# Nanobody substitutions against primosomal replication protein N

The starting design was a 122-residue nanobody modelled against strands and adjoining loops of primosomal replication protein N from Alcaligenaceae. All structures and binding effects described here were computed, not measured.

Target sequence: MNHLRFQGWVVSVNPLRYSPAGVAVCEIVLQHDSTVQQASLPRQLSFEVDAIAMGDTAVLLSSLEIGQFIDIHGFIAPLRKSSSRLILHIQSFQTPNAAPNVLV

Starting nanobody: EVQLLESGGGEVQPGGSLRLSCAASGFTVSDYVMSWYRQAPGKQREWVSTIFTSGLTAYAESVKGRFTISRDNAKNTLYLQMSSLRAEDTAVYYCAKFDTDASQYRIVISSWGQGTLVTVKP

In silico complex, binder last:
């Protein structure tokens, strides 16, 4: 099982590009700020993470605005087999606009 | 109890300036992601600007270079400095507080202000 749900704000959107096989690729950076419980103690998180989408999802991702809040489903993996750096692979996402008192 | 109270709205000529304030109580503004949103008549509420806990800022493309989000930790207040105002900036402006819903481990807007009206008249 390698399934990730993640929420963040768009910090950058790279231009849409294409792989040698002709597959659309979009790379973005997300800011994440939240509070989690770790060992029954609150921990504040604030960090950036690199993310990538391919195919139709990449085309949709490429139209995001900086500062837009998104909720993603995907998995974690290196971009290349030779890399130890893990990034988020976005399979789908939603752009919930801020409606009052909306719980997701 | 968490409360957000916007003020500083009013009527202004095109090219004019206003500063909106969002006075916060029941929490420390710098501990949370804070945003401004706006809603024009008959339109969906739209994102304007965000300040992160680190102090980094982000802006919608439509306001970039004209609006500045800031906070004053001593006054526990969020600000939106608006300049070069245009007719399309006419809206009710809301401040919003993001928080984590610990029961669901999700980021939500936990609080909105009541809004302050900005009208840019020709």
């Amino acid at each position: 099982m390698n399934h990730l749900r993640f929420q963040g704000w768009v910090v950058s959107v790279n231009p849409l590009r294409y792989s040698p096989a002709g597959v659309a690729v979009c790379e973005i950076v997300l800011q994440h700020d939240s509070t989690v419980q770790q060992a029954s103690l609150p921990r504040q998180l604030s960090f950036e993470v690199d993310a990538i989408a391919m195919g139709d999802t990449a085309v949709l991702l490429s139209s995001l605005e900086i500062g837009q809040f998104i909720d993603i489903h995907g998995f974690i993996a290196p971009l290349r087999k030779s890399s130890s750096r893990l990034i988020l692979h976005i399979q789908s996402f939603q752009t919930p606009n801020a409606a009052p008192n909306v719980l997701v | 109890e968490v409360q957000l109270l916007e003020s500083g709205g009013g009527e202004v000529q095109p090219g004019g300036s206003l500063r909106l304030s969002c006075a916060a109580s029941g929490f420390t503004v710098s501990d949370y992601v804070m945003s401004w949103y706006r809603q024009a008549p008959g339109k969906q509420r739209e994102w304007v600007s965000t300040i992160f806990t680190s102090g980094l800022t982000a802006y919608a493309e439509s306001v970039k270079g004209r609006f500045t989000i800031s906070r004053d930790n001593a006054k526990n207040t969020l600000y939106l400095q608006m300049s070069s105002l245009r007719a399309e900036d006419t809206a009710v402006y809301y401040c919003a507080k993001f928080d984590t819903d610990a029961s669901q481990y999700r980021i939500v807007i936990s609080s909105w202000g009541q809004g302050t009206l900005v009208t840019v008249k020709p």

Numbering is sequential along each chain and follows no antibody scheme. The binder's three CDR loops met at target Trp9, through Val33 in CDR1, Phe52 in CDR2, and Phe98 and Ile107 in CDR3. In the framework, Trp47 lay against target Ile66 and Gly67, while Arg45 and Trp112 reached the loop around target Pro100.

Each variant changed binder residues in the baseline, the best design up to that point.

## Phenylalanine 52 to alanine, aspartate 101 to valine, glutamine 104 to leucine

Phe52 rested on target Trp9 and Gln31, while the two CDR3 residues had no consistent partner. Computed ranking placed this variant below the baseline, and it had no dependable binding pose. Losing the aromatic ring was a plausible cause, though the substitutions were not separated.

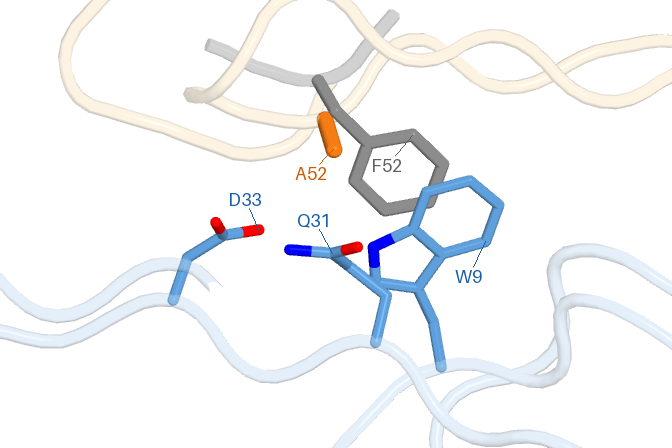
Phenylalanine 52 to alanine near target Trp9, Gln31 and Asp33, with the old side chain gray, the new one orange and target residues blue. In every panel, a dashed line is a polar contact in that particular model; a bond that most other predictions lack is treated as absent in the text.

## Tyrosine 59 to leucine, isoleucine 107 to valine, valine 108 to leucine

Ile107 made a backbone hydrogen bond to target Gln7 and nestled among Gln7, Trp9, Ser34 and Phe69. Tyr59 and Val108 grazed target Ile66 and Leu103, respectively. The substitutions compromised predicted affinity and left the binder's placement uncertain. Shortening the well-surrounded Ile107 may have loosened the fit.

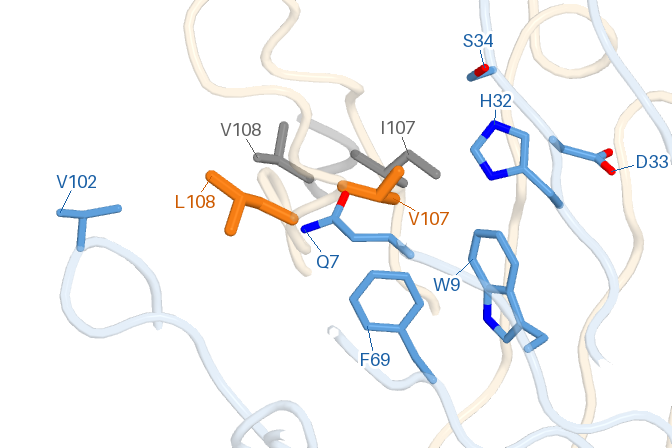
Isoleucine 107 to valine and valine 108 to leucine, near target Gln7, Trp9 and Phe69.

## Threonine 100 to leucine, aspartate 101 to tryptophan, arginine 106 to phenylalanine

In CDR3, Thr100 hydrogen-bonded to the backbone of target Thr35, Asp101 had no steady contact, and Arg106 sat near the likewise positive target Arg5. Introducing these substitutions was predicted to lower binding. No reliable pose emerged, so any benefit from removing the like charge was apparently outweighed.

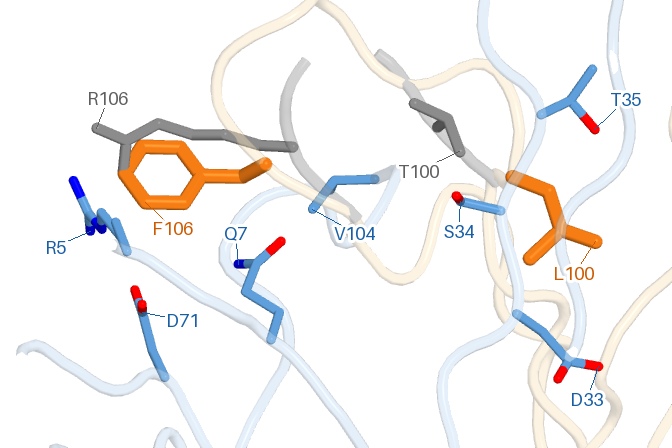
Arginine 106 to phenylalanine and threonine 100 to leucine, near target Arg5 and Thr35.

## Aspartate 31 to asparagine, aspartate 101 to tryptophan, isoleucine 109 to methionine

Asp31 in CDR1 brushed target Gln44, and the other two made no lasting contact. In a word, the prediction was worse. The variant could not be placed with confidence, which those sparse contacts did not explain.

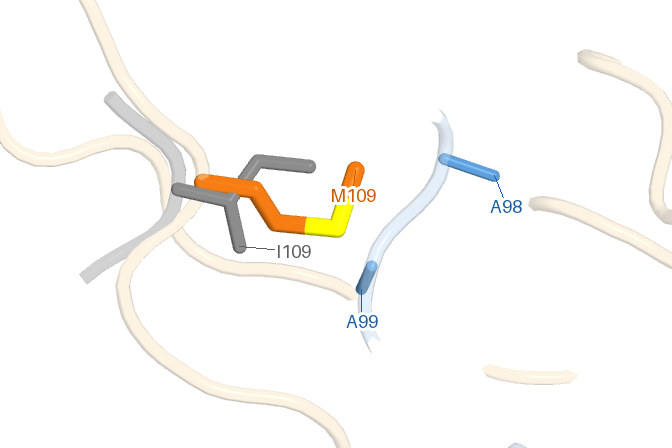
Isoleucine 109 to methionine, near target Ala98 and Ala99.

## Valine 33 to tyrosine, phenylalanine 52 to asparagine, arginine 106 to lysine

Val33 touched target Trp9 and Asp33, Phe52 shared Trp9, and Arg106 neighboured target Arg5. Placed in the baseline, these substitutions shifted modelled binding unfavorably. The pose was unresolved, perhaps because packing around Trp9 became crowded on one side and thin on the other.

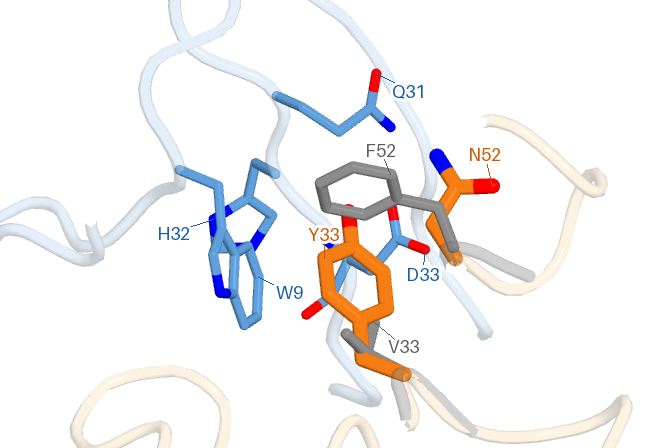
Valine 33 to tyrosine and phenylalanine 52 to asparagine, overlaid on the baseline pose near target Trp9 and Asp33.

## Phenylalanine 52 to asparagine

Only the ring lying against target Trp9 and Gln31 was replaced. The calculation ranked this variant below the baseline, without a trustworthy pose. A small polar amide probably could not supply the broad nonpolar surface that suits a neighbouring tryptophan.

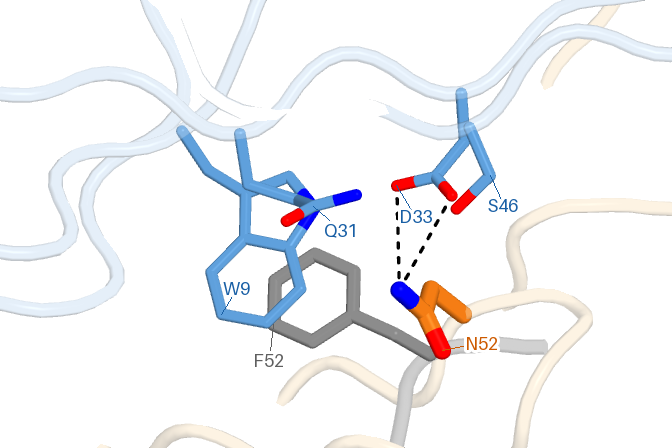
Phenylalanine 52 to asparagine, near target Trp9 and Gln31.

## Valine 33 to leucine, alanine 58 to leucine, arginine 106 to tyrosine

Val33 met target Trp9 and Asp33, Ala58 in CDR2 skimmed target Ile66 and Gly67, and Arg106 lay near target Arg5. The combination weakened expected affinity. With no credible pose to inspect, the cost could not be assigned to one substitution.

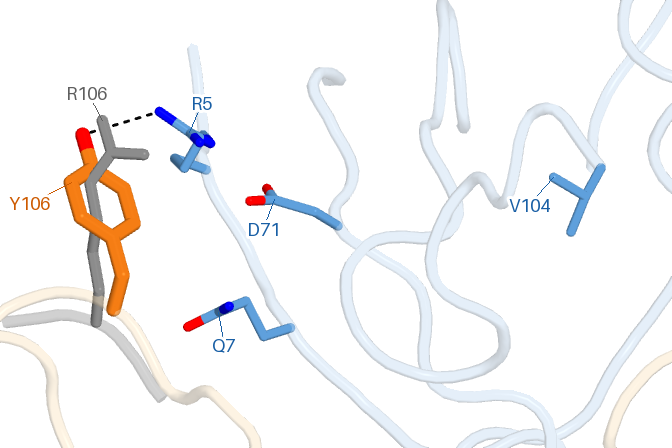
Arginine 106 to tyrosine, near target Arg5, Gln7 and Asp71.

## Arginine 106 to glycine

This substitution removed the positive side chain beside target Arg5. Introducing glycine lowered predicted binding and left no well-defined complex. Added flexibility may have unsettled CDR3 next to Ile107, or the arginine may have contributed more than its contacts suggested.

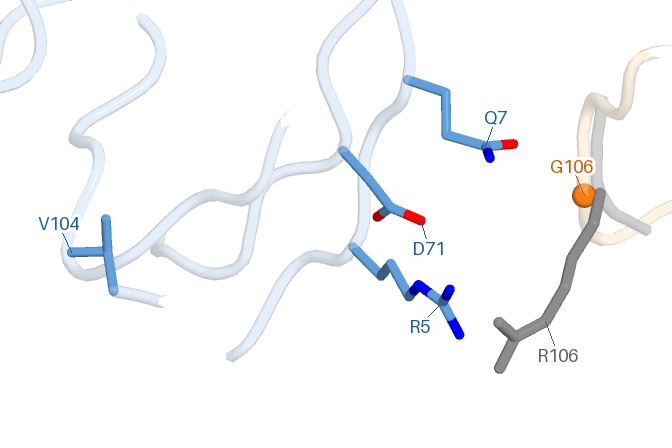
Arginine 106 to glycine, near target Arg5, Gln7 and Asp71.

## Threonine 100 to valine

Thr100 hydrogen-bonded to the backbone of target Thr35, and valine offered a similar shape without the hydroxyl. The computed verdict, in a word, was worse. No convincing pose remained, suggesting that the hydroxyl helped hold this baseline in place.

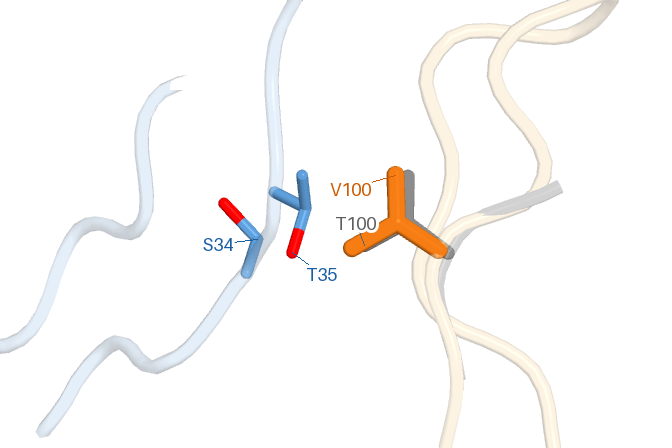
Threonine 100 to valine, overlaid on the baseline pose near target Ser34 and Thr35.

## Valine 33 to tryptophan, threonine 100 to leucine, arginine 106 to phenylalanine

Val33 lay against target Trp9 and Asp33, Thr100 bonded to target Thr35, and Arg106 sat by target Arg5. In the baseline, these replacements moved predicted binding the unfavorable way. The binder's position became uncertain, possibly through crowding at Trp9 together with the missing hydroxyl.

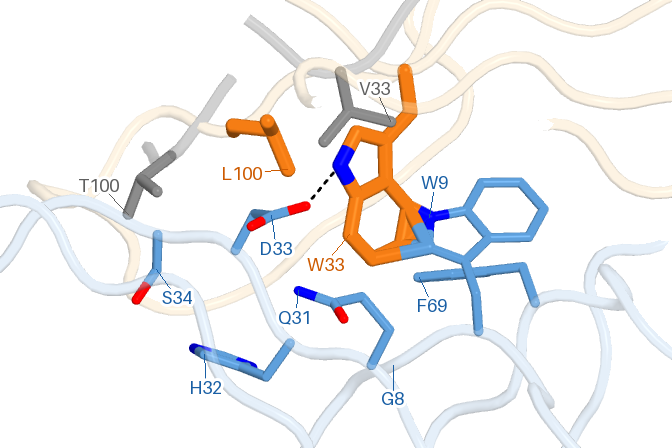
Valine 33 to tryptophan and threonine 100 to leucine, near target Trp9, Asp33 and Ser34.

## Threonine 53 to leucine, alanine 102 to leucine, glutamine 104 to glutamate

Thr53 in CDR2 hydrogen-bonded to target Asp33 through both backbone and side chain, while the CDR3 pair lacked steady partners. Modelling put the variant below the baseline, which was still the starting design. It gave no secure pose, and the responsible substitution was unclear.

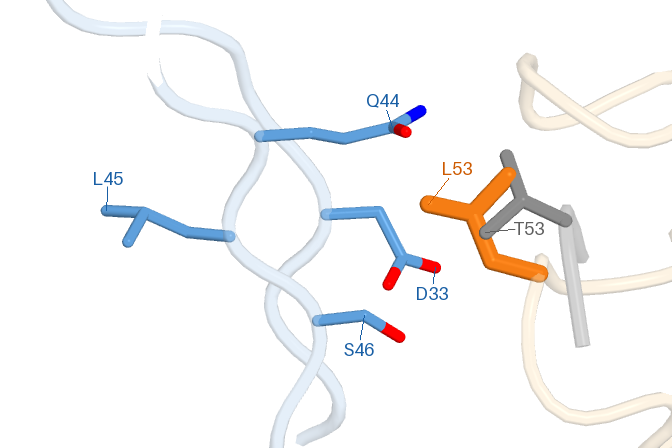
Threonine 53 to leucine, near target Asp33 and Gln44.

## Threonine 53 to leucine, alanine 58 to phenylalanine, phenylalanine 98 to tryptophan

Thr53 bonded to target Asp33, Ala58 just reached target Ile66 and Gly67, and Phe98 leaned on target Trp9 and Phe69. The substitutions boosted predicted affinity, and all were carried forward.

Leu53 kept the backbone bond and packed against Asp33. Phe58 covered target Val11, Ile66 and Gly67, while binder Trp47 lost Ile66. Trp98 retained both aromatic partners. Greater nonpolar coverage probably helped, though no substitution could be credited alone. Leu53 was evidently acceptable in this company.

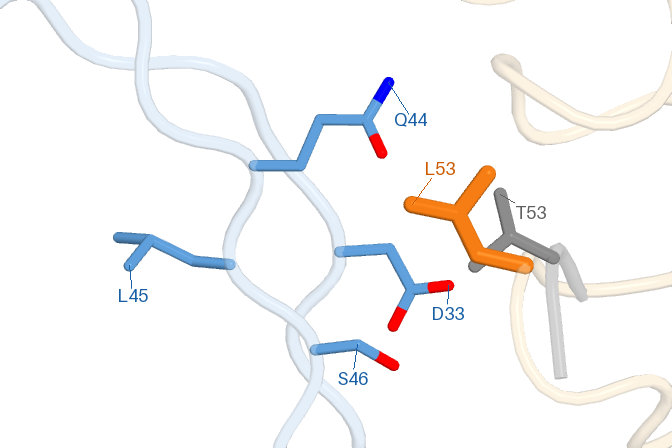
Threonine 53 to leucine, near target Asp33, Gln44 and Ser46.

## Phenylalanine 58 to tyrosine

Phe58 lay across target Val11, Ile66 and Gly67. Introducing tyrosine was expected to lower binding, so phenylalanine stayed. Tyr58 kept Val11 and Ile66 but lost Gly67. Its hydroxyl gained no hydrogen bond to the target and may have been costly to place against this nonpolar patch.

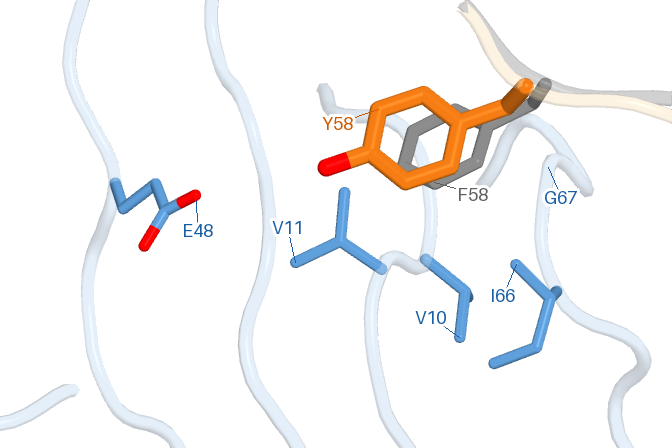
Phenylalanine 58 to tyrosine, near target Val11, Ile66 and Gly67.

## Leucine 56 to lysine, phenylalanine 58 to leucine, isoleucine 109 to valine

In this baseline, Leu56 in CDR2 touched target Gln31, Phe58 covered the patch around target Val11, and Ile109 met target Ala98. Summed up in a word, the prediction was better, and the variant became the baseline.

Lys56 hydrogen-bonded to Gln31 and formed a salt bridge with target Glu48. Leu58 kept only Val11, binder Trp47 regained target Ile66, and Val109 had no persistent contact. The new polar interactions plausibly outweighed the lost packing, although lysine was not tested alone.

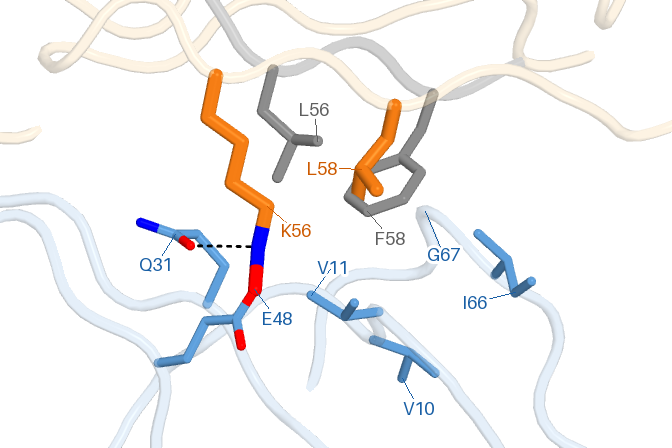
Phenylalanine 58 to leucine and leucine 56 to lysine, near target Val11, Gln31 and Glu48.

## Leucine 53 to arginine, tryptophan 98 to tyrosine, threonine 100 to glutamate

Leu53 contacted target Asp33 and Gln44, Trp98 sat on target Trp9 and Phe69, and Thr100 now paired backbone to backbone with target Thr35. Placed in the baseline, these substitutions shifted computed binding sharply for the worse.

Arg53 nevertheless formed a salt bridge with Asp33 and hydrogen bonds to Thr35 and the backbone of target Ser34. Tyr98 kept both aromatic partners, and Glu100 engaged Ser34 and the Thr35 backbone, while binder Ile107 lost Trp9. These contacts did not explain so large a drop. Stripping water from two new charges, or shrinking the ring at 98, may have contributed.

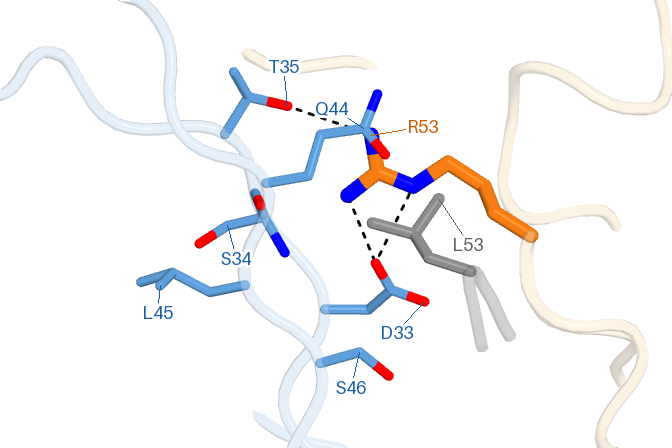
Leucine 53 to arginine, near target Asp33, Ser34 and Thr35.

## Aspartate 31 to serine, phenylalanine 52 to isoleucine, serine 54 to threonine

Asp31 now hydrogen-bonded to target Gln44, Phe52 spanned target Trp9, Gln31 and Asp33, and Ser54 lightly touched target Asp33 and Ser46. The prediction placed this variant far below the baseline.

Ser31 bonded to Gln44 through its backbone, Thr54 grazed Ser46, and Ile52 no longer reached Trp9. Binder Ile107 also lost Trp9, and Lys56 lost its bond to Gln31, although Leu58 picked up target Trp9 and Gly67. Ring loss was a likely contributor, consistent with the alanine and asparagine variants at 52.

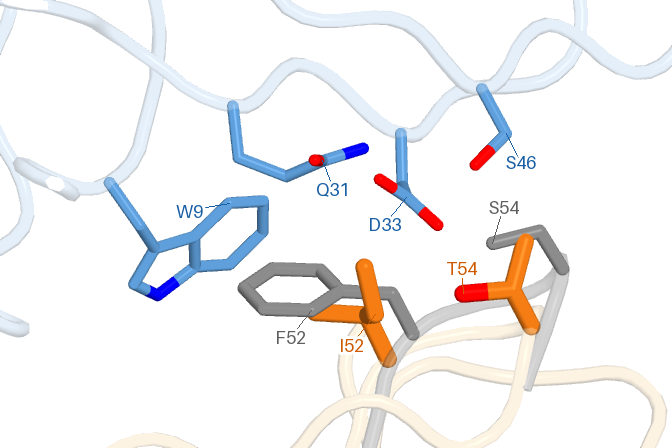
Phenylalanine 52 to isoleucine and serine 54 to threonine, near target Trp9, Gln31 and Ser46.

## Tyrosine 105 to aspartate

Tyr105 in CDR3 made only glancing contact with target Gln7. The substitution raised predicted affinity and was kept. Asp105 hydrogen-bonded through its backbone to target Arg5, while framework Arg45 and Trp112 gained contacts with target Ala99 and Ala98, respectively. The negative charge may have eased repulsion between binder Arg106 and target Arg5, though Asp105 showed no salt bridge to the target.

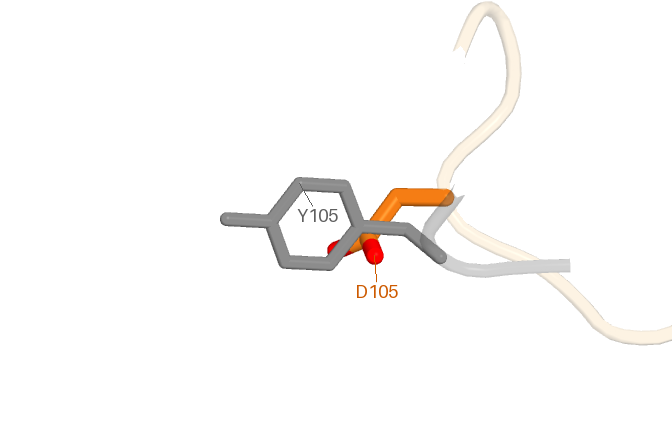
Tyrosine 105 to aspartate, with no target residue near enough to draw.

## The resulting design

That last variant was the best overall, with a confidently modelled interface and predicted binding far better than the start's. It carried Leu53, Lys56, Leu58, Trp98, Asp105 and Val109, which now touched target Ala98.

Final nanobody: EVQLLESGGGEVQPGGSLRLSCAASGFTVSDYVMSWYRQAPGKQREWVSTIFLSGKTLYAESVKGRFTISRDNAKNTLYLQMSSLRAEDTAVYYCAKWDTDASQDRIVVSSWGQGTLVTVKP

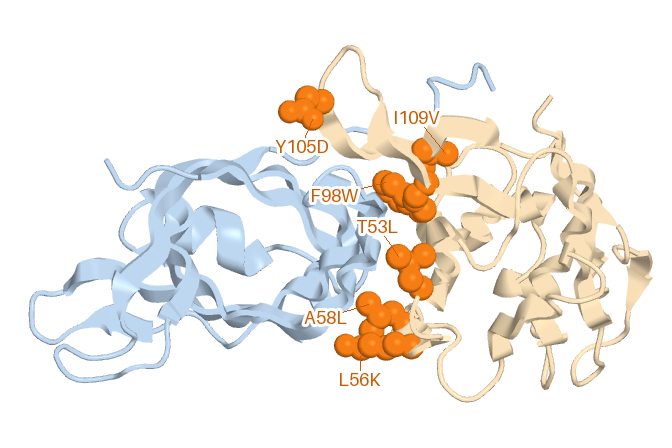
The whole final complex, with the target pale blue, the binder pale orange and side chains differing from the start as orange spheres.

## What this target wanted from a binder

The predictions favored nonpolar packing around target Trp9: compact valine at binder position 33, phenylalanine at 52, and tryptophan at 98, which also reached target Phe69. Binder Ile107 held target Gln7 and Phe69, while framework Trp47 and Trp112 covered the patches around target Ile66 and Pro100.

Around that core, the favored combination had leucines at 53 and 58 against target Asp33 and Val11, lysine at 56 pairing with target Glu48, and aspartate at 105 near target Arg5.

Single substitutions argued against asparagine at 52, tyrosine at 58, valine at 100 and glycine at 106. Combined variants suggested, less firmly, avoiding bulk at 33, a shorter side chain at 107, and new charges at 53 and 100. Every variant that gave up the aromatic ring at 52 was predicted to bind less well.